The target is the flagellar protein FliT from the Stutzerimonas stutzeri group.

Target sequence: MAYRVFGEKMSLKKQAFAALAQKLRGALNAGEWDAVSSLDHECGTLVASLSDEDATDAGLRAEIDAMATLYEELQLTGRAERERLAAELTRLNQAKQVSRAYGSLG

Starting nanobody, numbered sequentially along the chain: EVQLVESGGGLVQPGGSLRLSCAASGFHLGLFSSGWFRQAPGQEREFVAWITWIGGETYYSDSAKGRFTISRDNAKNTVYLQMNSLKPEDTGVYFCAKGPGGSWRPTGYLSWGQGTQVTVSS

Here is the predicted structure of the unmutated complex.
Amino acid sequence: MAYRVFGEKMSLKKQAFAALAQKLRGALNAGEWDAVSSLDHECGTLVASLSDEDATDAGLRAEIDAMATLYEELQLTGRAERERLAAELTRLNQAKQVSRAYGSLG
Amino acid sequence: EVQLVESGGGLVQPGGSLRLSCAASGFHLGLFSSGWFRQAPGQEREFVAWITWIGGETYYSDSAKGRFTISRDNAKNTVYLQMNSLKPEDTGVYFCAKGPGGSWRPTGYLSWGQGTQVTVSS
Repeated sequence: MAYRVFGEKMSLKKQAFAALAQKLRGALNAGEWDAVSSLDHECGTLVASLSDEDATDAGLRAEIDAMATLYEELQLTGRAERERLAAELTRLNQAKQVSRAYGSLG
Repeated sequence: EVQLVESGGGLVQPGGSLRLSCAASGFHLGLFSSGWFRQAPGQEREFVAWITWIGGETYYSDSAKGRFTISRDNAKNTVYLQMNSLKPEDTGVYFCAKGPGGSWRPTGYLSWGQGTQVTVSS
């Protein structure tokens, strides 16, 4: 039997987003990327469960806005890490080219 | 990494229909507002349609109202633009855009796709 307690259902989603945001913030601050990945999957599931009725709950909207802000921070952190890794690979490739040139002269 | 990949463009006769898709990756589309812009040759990129987060409000340019419908599927992480009654004036490159969280309008930092060509020609 499917239950449909209108106000209770929306309160549960709001609480789930709030709890998830708190956990994700903590994992991000601690640099626990495995936890961030796991929480991201959970977030995707929660987002997929949203319906048109959810759009009318101002409290839920506020929690989703907070999560979106957190995701923007997460994306900036991930971009910075990708850029750092790309620069390191370029540096290593340049060192490899110099080593080969030097070796062929020897 | 945030990526937006548009598809569904093509050549169509006036009066025809096309459905554009924008598949998002690197973020959950339902947390953000998103929508469509277009750019005709020699013109600035112009607003077409916008949808707010979760089941949200939709907004359309005057030229799109009544002919175009924006929708979103959070489970597929995809936003759509259904274009009906197409006119030669609708010709251009259509870009998907991701807005900031909680925004009801396409302002601030937008992330863009690479675009899909729509050509309406008799």

All structures and outcomes here come from computational prediction, and none is measured in an assay.

The first step changes leucine 31 to phenylalanine and phenylalanine 32 to serine in the binder's CDR1. Leu31 rests against the target's Val47, Met67 and Tyr71, and Phe32 against its Ala68, Tyr71 and Glu72. Incorporating the pair is predicted to reduce affinity, so the starting design remains the parent, the best design so far. The variant has no reliable binding pose; crowding at position 31 and loss of the ring at 32 are both possible causes.

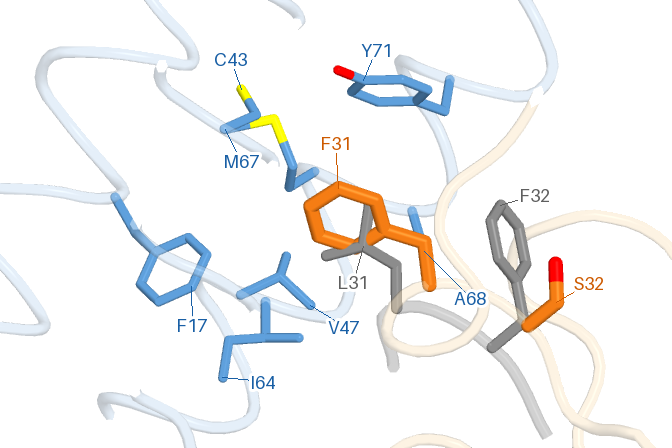
Leucine 31 to phenylalanine and phenylalanine 32 to serine near target Val47, Met67, Ala68 and Tyr71, with old side chains gray, new ones orange and target residues blue. Throughout, dashed lines are the polar contacts of just the one model drawn; some don't hold up in repeat predictions, and the text doesn't count them.

In CDR3, the next step changes glycine 99 to histidine and proline 100 to histidine. Gly99 has no consistent contact, and Pro100 only grazes the target's Glu72. Following these substitutions, the nanobody is expected to bind more weakly, and the parent stays. Its placement becomes uncertain, and the sparse original contacts do not explain why.

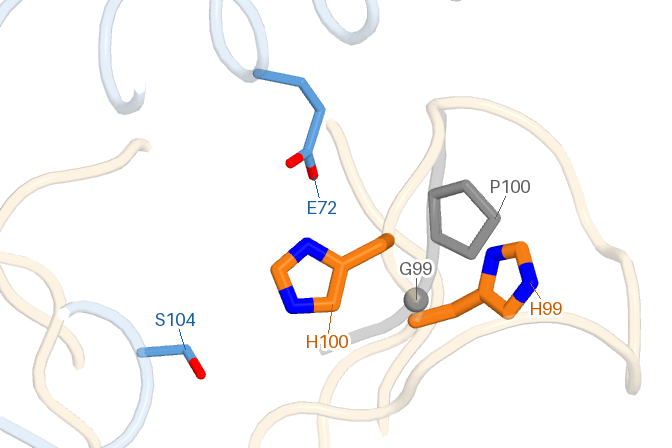
Glycine 99 to histidine and proline 100 to histidine, with target Glu72 and Ser104.

Leucine 31 to tryptophan is paired with lysine 98 to asparagine. Leu31 occupies the target's hydrophobic patch around Met67, while Lys98 forms a salt bridge with its Glu72. Introduce both and the result is a predicted decline in binding, so neither is kept. No dependable pose emerges. The indole may be too large for the leucine's site, but removing the positive charge could also be responsible.

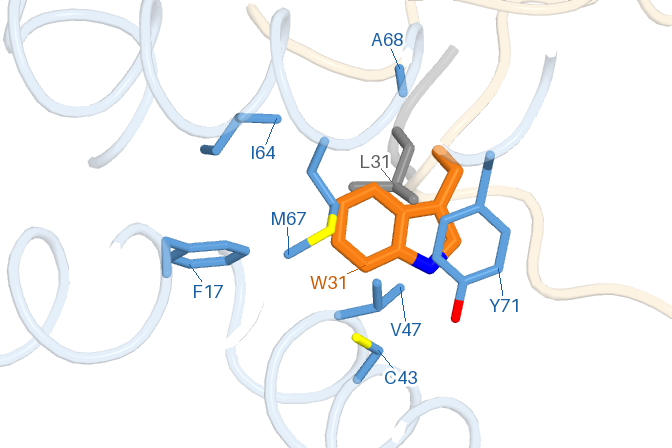
Leucine 31 to tryptophan, with target Val47, Met67 and Tyr71.

Another step combines leucine 31 to glutamine with glycine 101 to tyrosine. The leucine covers the same nonpolar patch, and Gly101 lightly brushes the target's Ala68 and Glu72. The double substitution reduces computed affinity and is set aside. The complex cannot be modelled with confidence. A polar amide may suit the patch poorly, or the tyrosine may lack room against the target helix.

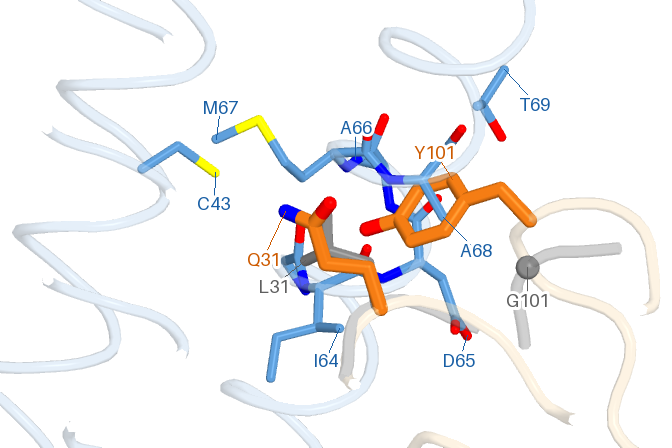
Leucine 31 to glutamine and glycine 101 to tyrosine, laid onto the parent's pose near target Ile64, Met67 and Ala68.

Proline 100 to aspartate and glycine 102 to alanine alter binder residues that only skim the target, at Glu72 and Asp65 respectively. These mutations leave predicted affinity about the same, and the parent is retained. Asp100 stays in marginal contact with Glu72, and Ala102 has no steady partner, which suggests that both positions lie at the fringe of the interface.

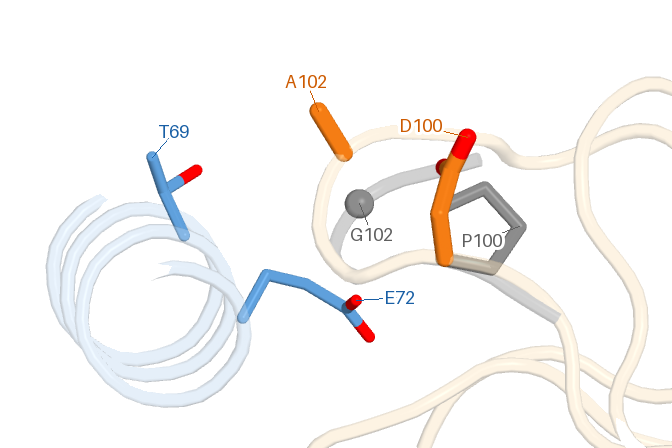
Proline 100 to aspartate and glycine 102 to alanine near target Thr69 and Glu72, with the parent laid onto the new pose.

The following step changes tryptophan 53 to isoleucine in CDR2 and glycine 101 to proline in CDR3. Trp53 lies against the target's Arg61 and Ile64, while Gly101 scarcely reaches its Ala68 and Glu72. In predicted binding, the variant is greatly improved, and it becomes the parent.

Ile53 keeps the contact with Ile64, and Pro101 fits against the target's Ala68, Thr69 and Glu72. Elsewhere, binder Asn74 gains a hydrogen bond to the backbone of target Val47 and binder Trp104 meets Arg61, although Phe32 loses target Tyr71. Closer packing of CDR3 along the helix is a plausible reason, but the effects of the two substitutions cannot be separated.

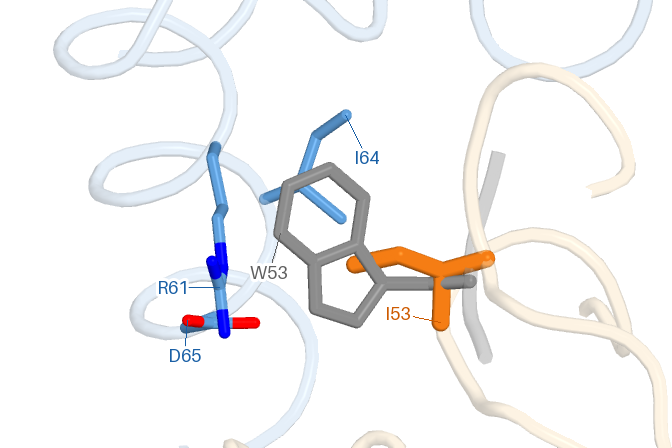
Tryptophan 53 to isoleucine, with target Arg61, Ile64 and Asp65.

On this parent, phenylalanine 32 to methionine replaces a ring that covers the target's Ala68 and Glu72. Incorporating it is predicted to reduce affinity sharply, so Phe32 stays. Met32 touches Ala68 alone. Hydrophobic character is apparently not enough, and the flat, rigid ring may span the helix surface in a way that a flexible chain cannot.

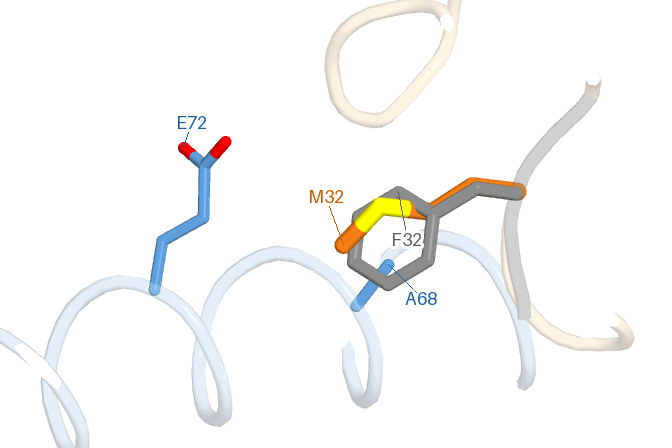
Phenylalanine 32 to methionine, with target Ala68 and Glu72.

Phenylalanine 32 to tryptophan comes with isoleucine 54 to tryptophan. Phe32 sits over the target's Ala68 and Glu72, and Ile54 among its Asp54, Ala55, Arg61 and Ile64. Following these changes, the nanobody is expected to bind far more weakly, and both are dropped. The prediction settles on no trustworthy pose. Either indole could exceed the space available.

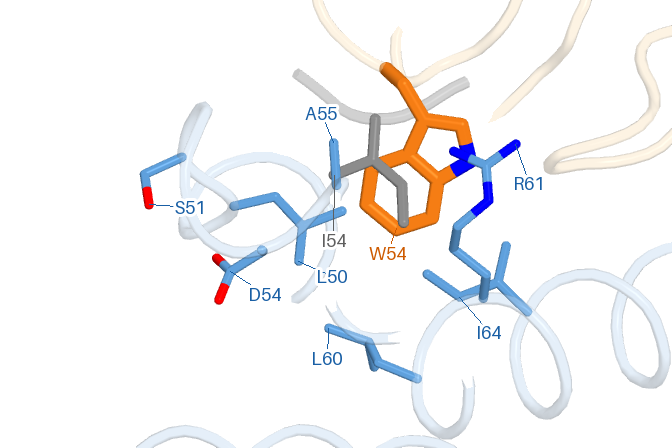
Isoleucine 54 to tryptophan, with target Asp54, Ala55, Arg61 and Ile64.

Next, proline 101 to alanine alters the binder residue facing the target's Ala68, Thr69 and Glu72. Introduce it and the result is a computed improvement in binding, making this variant the parent. Ala101 preserves those contacts and adds a hydrogen bond from its backbone to Glu72, while binder Trp104 gains contact with target Asp65. Proline has no amide hydrogen to donate, so alanine probably helps by supplying one while remaining compact.

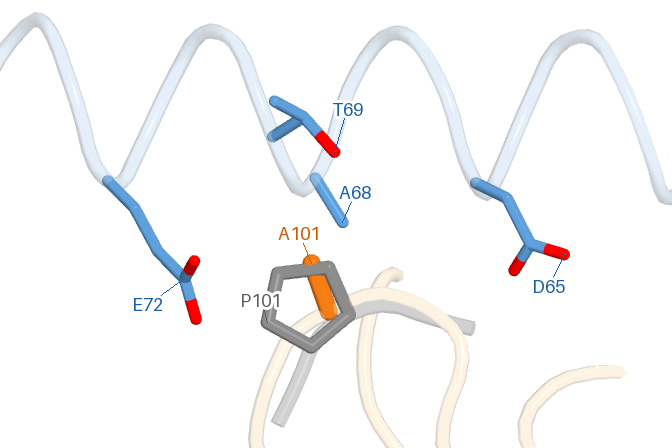
Proline 101 to alanine, with target Asp65, Ala68, Thr69 and Glu72.

Isoleucine 53 to tyrosine and isoleucine 54 to phenylalanine change neighbours in CDR2. Ile53 touches only the target's Ile64, whereas Ile54 touches its Asp54, Ala55, Arg61 and Ile64. The double substitution enhances predicted affinity, and both changes pass into the new parent.

Tyr53 lies along target Ile64 and Asp65 and forms a hydrogen bond with the aspartate. Phe54 retains the isoleucine's partners and also reaches target Leu60. Meanwhile, binder Ala101 loses Thr69, and binder Trp104 loses Arg61 and Asp65. The new polar bond, the fuller hydrophobic packing or both appear to outweigh these losses.

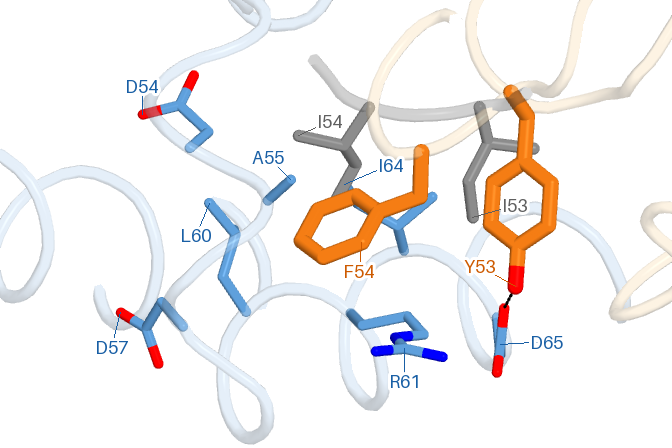
Isoleucine 53 to tyrosine and isoleucine 54 to phenylalanine, with target Leu60, Arg61, Ile64 and Asp65.

The next step pairs tyrosine 53 to isoleucine with tryptophan 104 to aspartate. Tyr53 engages the target's Ile64 and Asp65, while Trp104 now has no stable contact. The mutations compromise modelled affinity and are not kept.

Ile53 holds only Ile64, and Asp104 finds no steady partner. The backbones of binder Gly55 and Gly56 gain hydrogen bonds to target Asp52, and binder Glu57 forms a salt bridge with target Arg61. However, binder Phe54 loses Leu60 and Ile64, and binder His28 loses Val47. The added polar contacts seem not to compensate for the lost packing and the bond to Asp65.

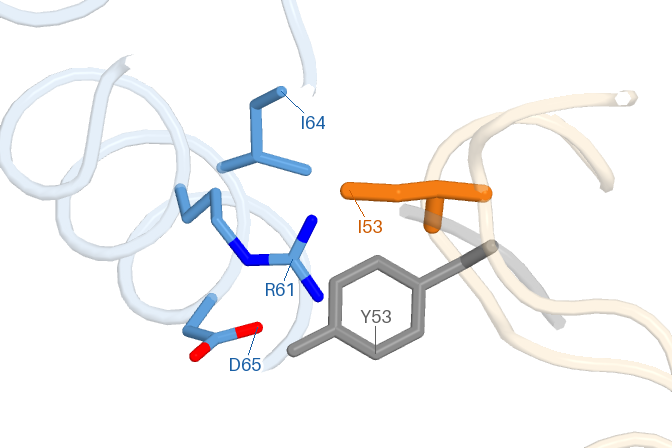
Tyrosine 53 to isoleucine, with target Arg61, Ile64 and Asp65.

Glycine 30 to tyrosine is combined with tyrosine 53 to arginine. Gly30 makes glancing contact with the target's Val47 and Leu50, and Tyr53 spans its Ile64 and Asp65. In predicted binding, this variant is severely impaired, and the parent stands.

Tyr30 meets target Val47, Leu50 and Ile64 and hydrogen-bonds to the backbone of Ser51. Arg53 forms a salt bridge with Asp65 but leaves Ile64. Binder Lys98 and Ala101 gain contacts with target Glu72, while Leu31 loses target Val47 and Phe54 loses target Asp54 and Leu60. The new interactions may come at the cost of unseating these hydrophobic side chains.

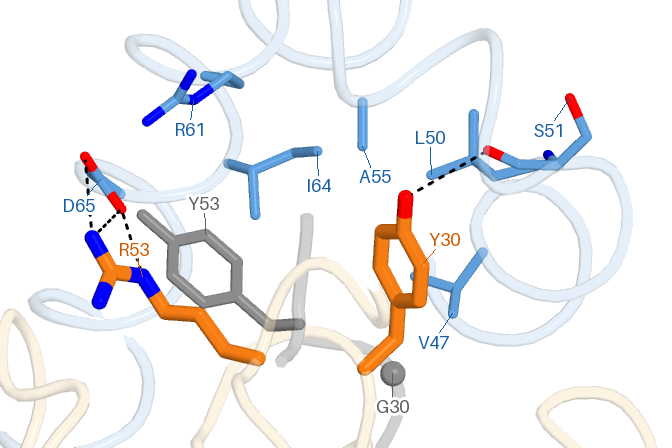
Glycine 30 to tyrosine and tyrosine 53 to arginine, with target Val47, Leu50, Ser51, Ile64 and Asp65.

Glycine 55 to phenylalanine changes a CDR2 residue just within reach of the target's Asp52 and Ala55. Incorporating it is expected to reduce affinity greatly, so the glycine remains. Phe55 does lie against target Ala55 and Arg61, and the contacts alone do not explain the loss. The loop may need a backbone conformation that glycine adopts more easily than other residues.

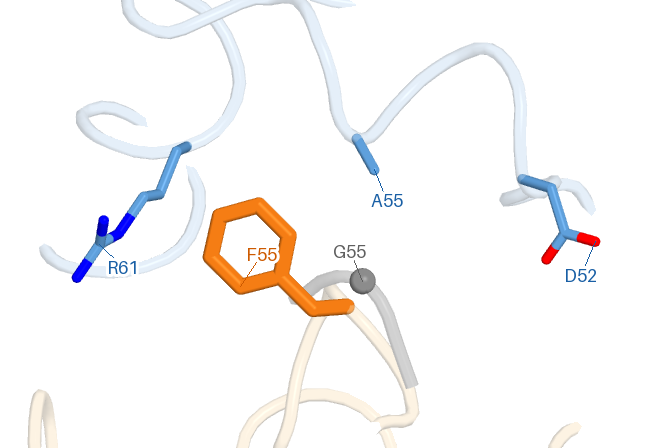
Glycine 55 to phenylalanine, with target Asp52, Ala55 and Arg61.

Tyrosine 53 to phenylalanine is tried with glycine 102 to tyrosine. Tyr53 rests on the target's Ile64 and hydrogen-bonds to its Asp65, which Gly102 only brushes. Following the substitutions, the nanobody is predicted to bind much more weakly, and neither is retained. Phe53 contacts target Arg61 and Ile64 but lacks the hydroxyl for bonding to Asp65. Tyr102 makes no lasting contact, and binder Ala101 gains packing against Glu72. The missing hydrogen bond is a likely cause, although a bulky residue at 102 could also disturb CDR3.

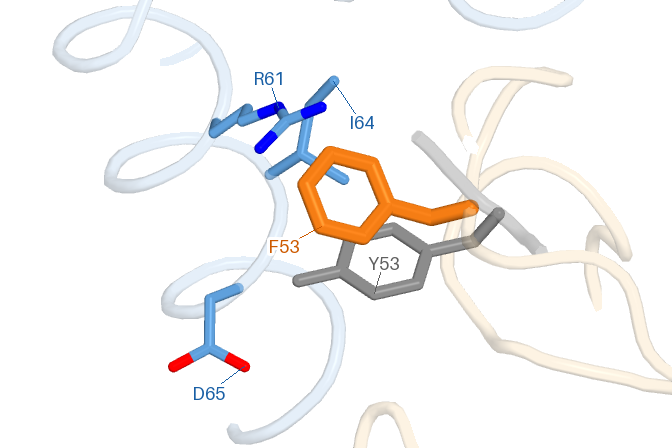
Tyrosine 53 to phenylalanine, with target Arg61, Ile64 and Asp65.

Another step joins phenylalanine 54 to tyrosine with alanine 101 to tryptophan. Phe54 nestles among the target's Asp54, Ala55, Leu60, Arg61 and Ile64, while Ala101 touches its Ala68 and bonds to Glu72. Introduce both and the result is a steep decline in computed binding, leaving the parent in place. No reliable pose is found. Burying a hydroxyl near Leu60 could be costly, as could forcing an indole into the space of a methyl group.

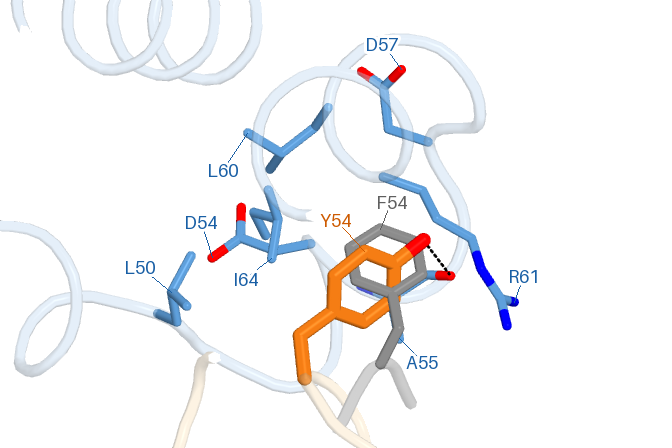
Phenylalanine 54 to tyrosine, with target Asp54, Ala55, Leu60, Arg61 and Ile64.

Glycine 56 to tyrosine replaces a binder residue in faint contact with the target's Asp52. The substitution reduces predicted affinity and is not carried forward. Tyr56 leans on target Ser51 and Asp52 and hydrogen-bonds to the backbone of Leu50, while binder Ala101 regains Thr69. These gains do not account for the outcome; as at position 55, the cost may lie in loop geometry.

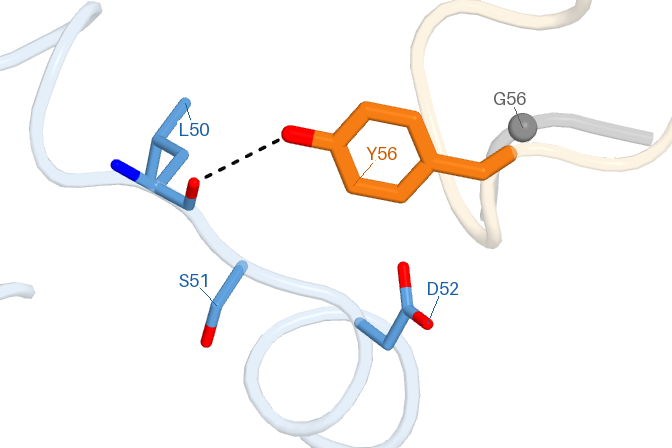
Glycine 56 to tyrosine, with target Leu50, Ser51 and Asp52.

Phenylalanine 32 to glutamate returns to the ring over the target's Ala68 and Glu72. The mutation severely compromises modelled affinity, and Phe32 is kept. Glu32 still touches Ala68 but brings a negative charge close to Glu72. Binder Gly26 gains a backbone hydrogen bond to target Gln75. Repulsion probably contributes, though the large loss with uncharged methionine suggests that removing the ring is damaging in itself.

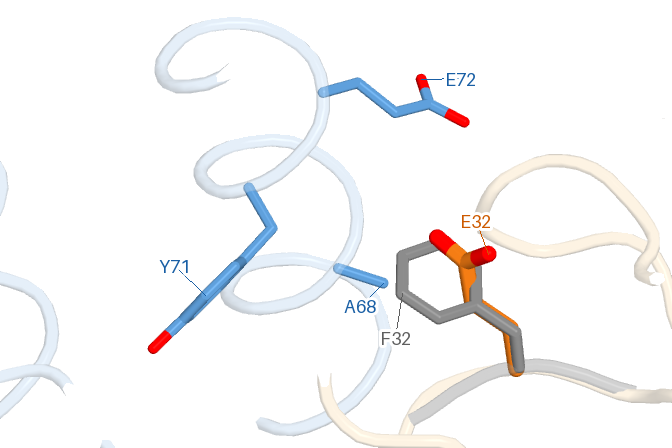
Phenylalanine 32 to glutamate, with target Ala68, Tyr71 and Glu72.

Histidine 28 to serine also falls in CDR1. His28 hydrogen-bonds to the target's Asp40 and Tyr71 side chains and to the backbone of its Asp40 and Gly44, while fitting among Cys43, Gly44, Val47 and Tyr71. In predicted binding, the variant is greatly impaired, so the parent is unchanged. Ser28 retains only Val47, although binder Phe27 now meets Tyr71. Serine is probably too short to bridge the helices as the imidazole does.

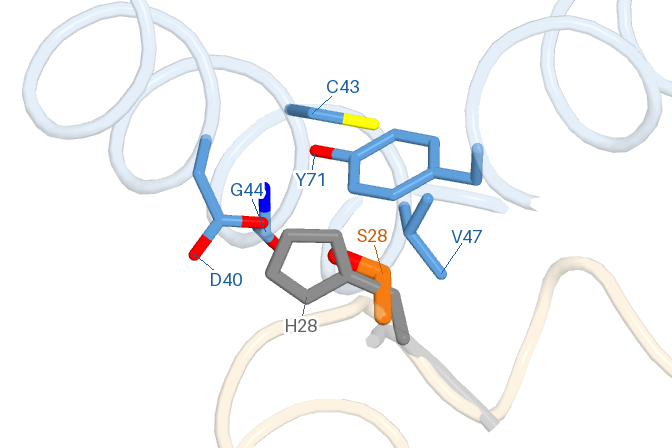
Histidine 28 to serine, with target Asp40, Cys43, Gly44, Val47 and Tyr71.

The best design overall differs from the start by tryptophan 53 to tyrosine, isoleucine 54 to phenylalanine and glycine 101 to alanine. It is predicted to bind far more strongly than the starting nanobody, through a confidently modelled interface.

Its sequence: EVQLVESGGGLVQPGGSLRLSCAASGFHLGLFSSGWFRQAPGQEREFVAWITYFGGETYYSDSAKGRFTISRDNAKNTVYLQMNSLKPEDTGVYFCAKGPAGSWRPTGYLSWGQGTQVTVSS

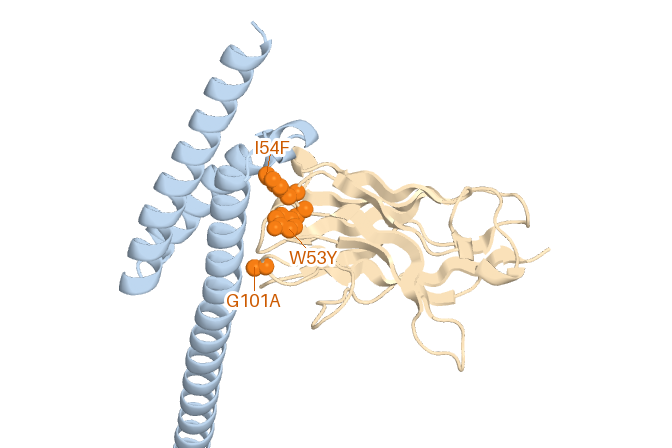
The whole final complex, with the target pale blue, the binder pale orange and the side chains that differ from the start as orange spheres.

On this largely helical face of FliT, the predictions favor closely fitted packing with well-placed hydrogen bonds to acidic residues. In the binder's CDR1, that means histidine at 28 to link target Asp40 and Tyr71, and phenylalanine at 32 to cover Ala68 and Glu72, both supported by single substitutions. Leucine at 31 appears to suit the target's Val47, Met67, Ala68 and Tyr71. In CDR2, the preference is for tyrosine at 53, packing against target Ile64 and bonding to Asp65, and a nonpolar phenyl ring at 54 that reaches Leu60. The evidence at 31, 53 and 54 comes only from paired changes. In CDR3, position 101 does best with a small side chain and a backbone amide free to bond to target Glu72. The framework adds a salt bridge from Glu1 to target Arg82, with Val2 against target Gln75 and Asn74 against target Val47.

The predictions disfavor shortening the binder's His28, replacing Phe32 with a flexible or acidic side chain, and putting aromatic rings in place of Gly55 or Gly56. Less directly, they argue against large rings at 31 and 101 and anything bigger than phenylalanine at 54. Additional contacts are no guarantee of better predicted binding, particularly when existing hydrophobic packing is lost along the way.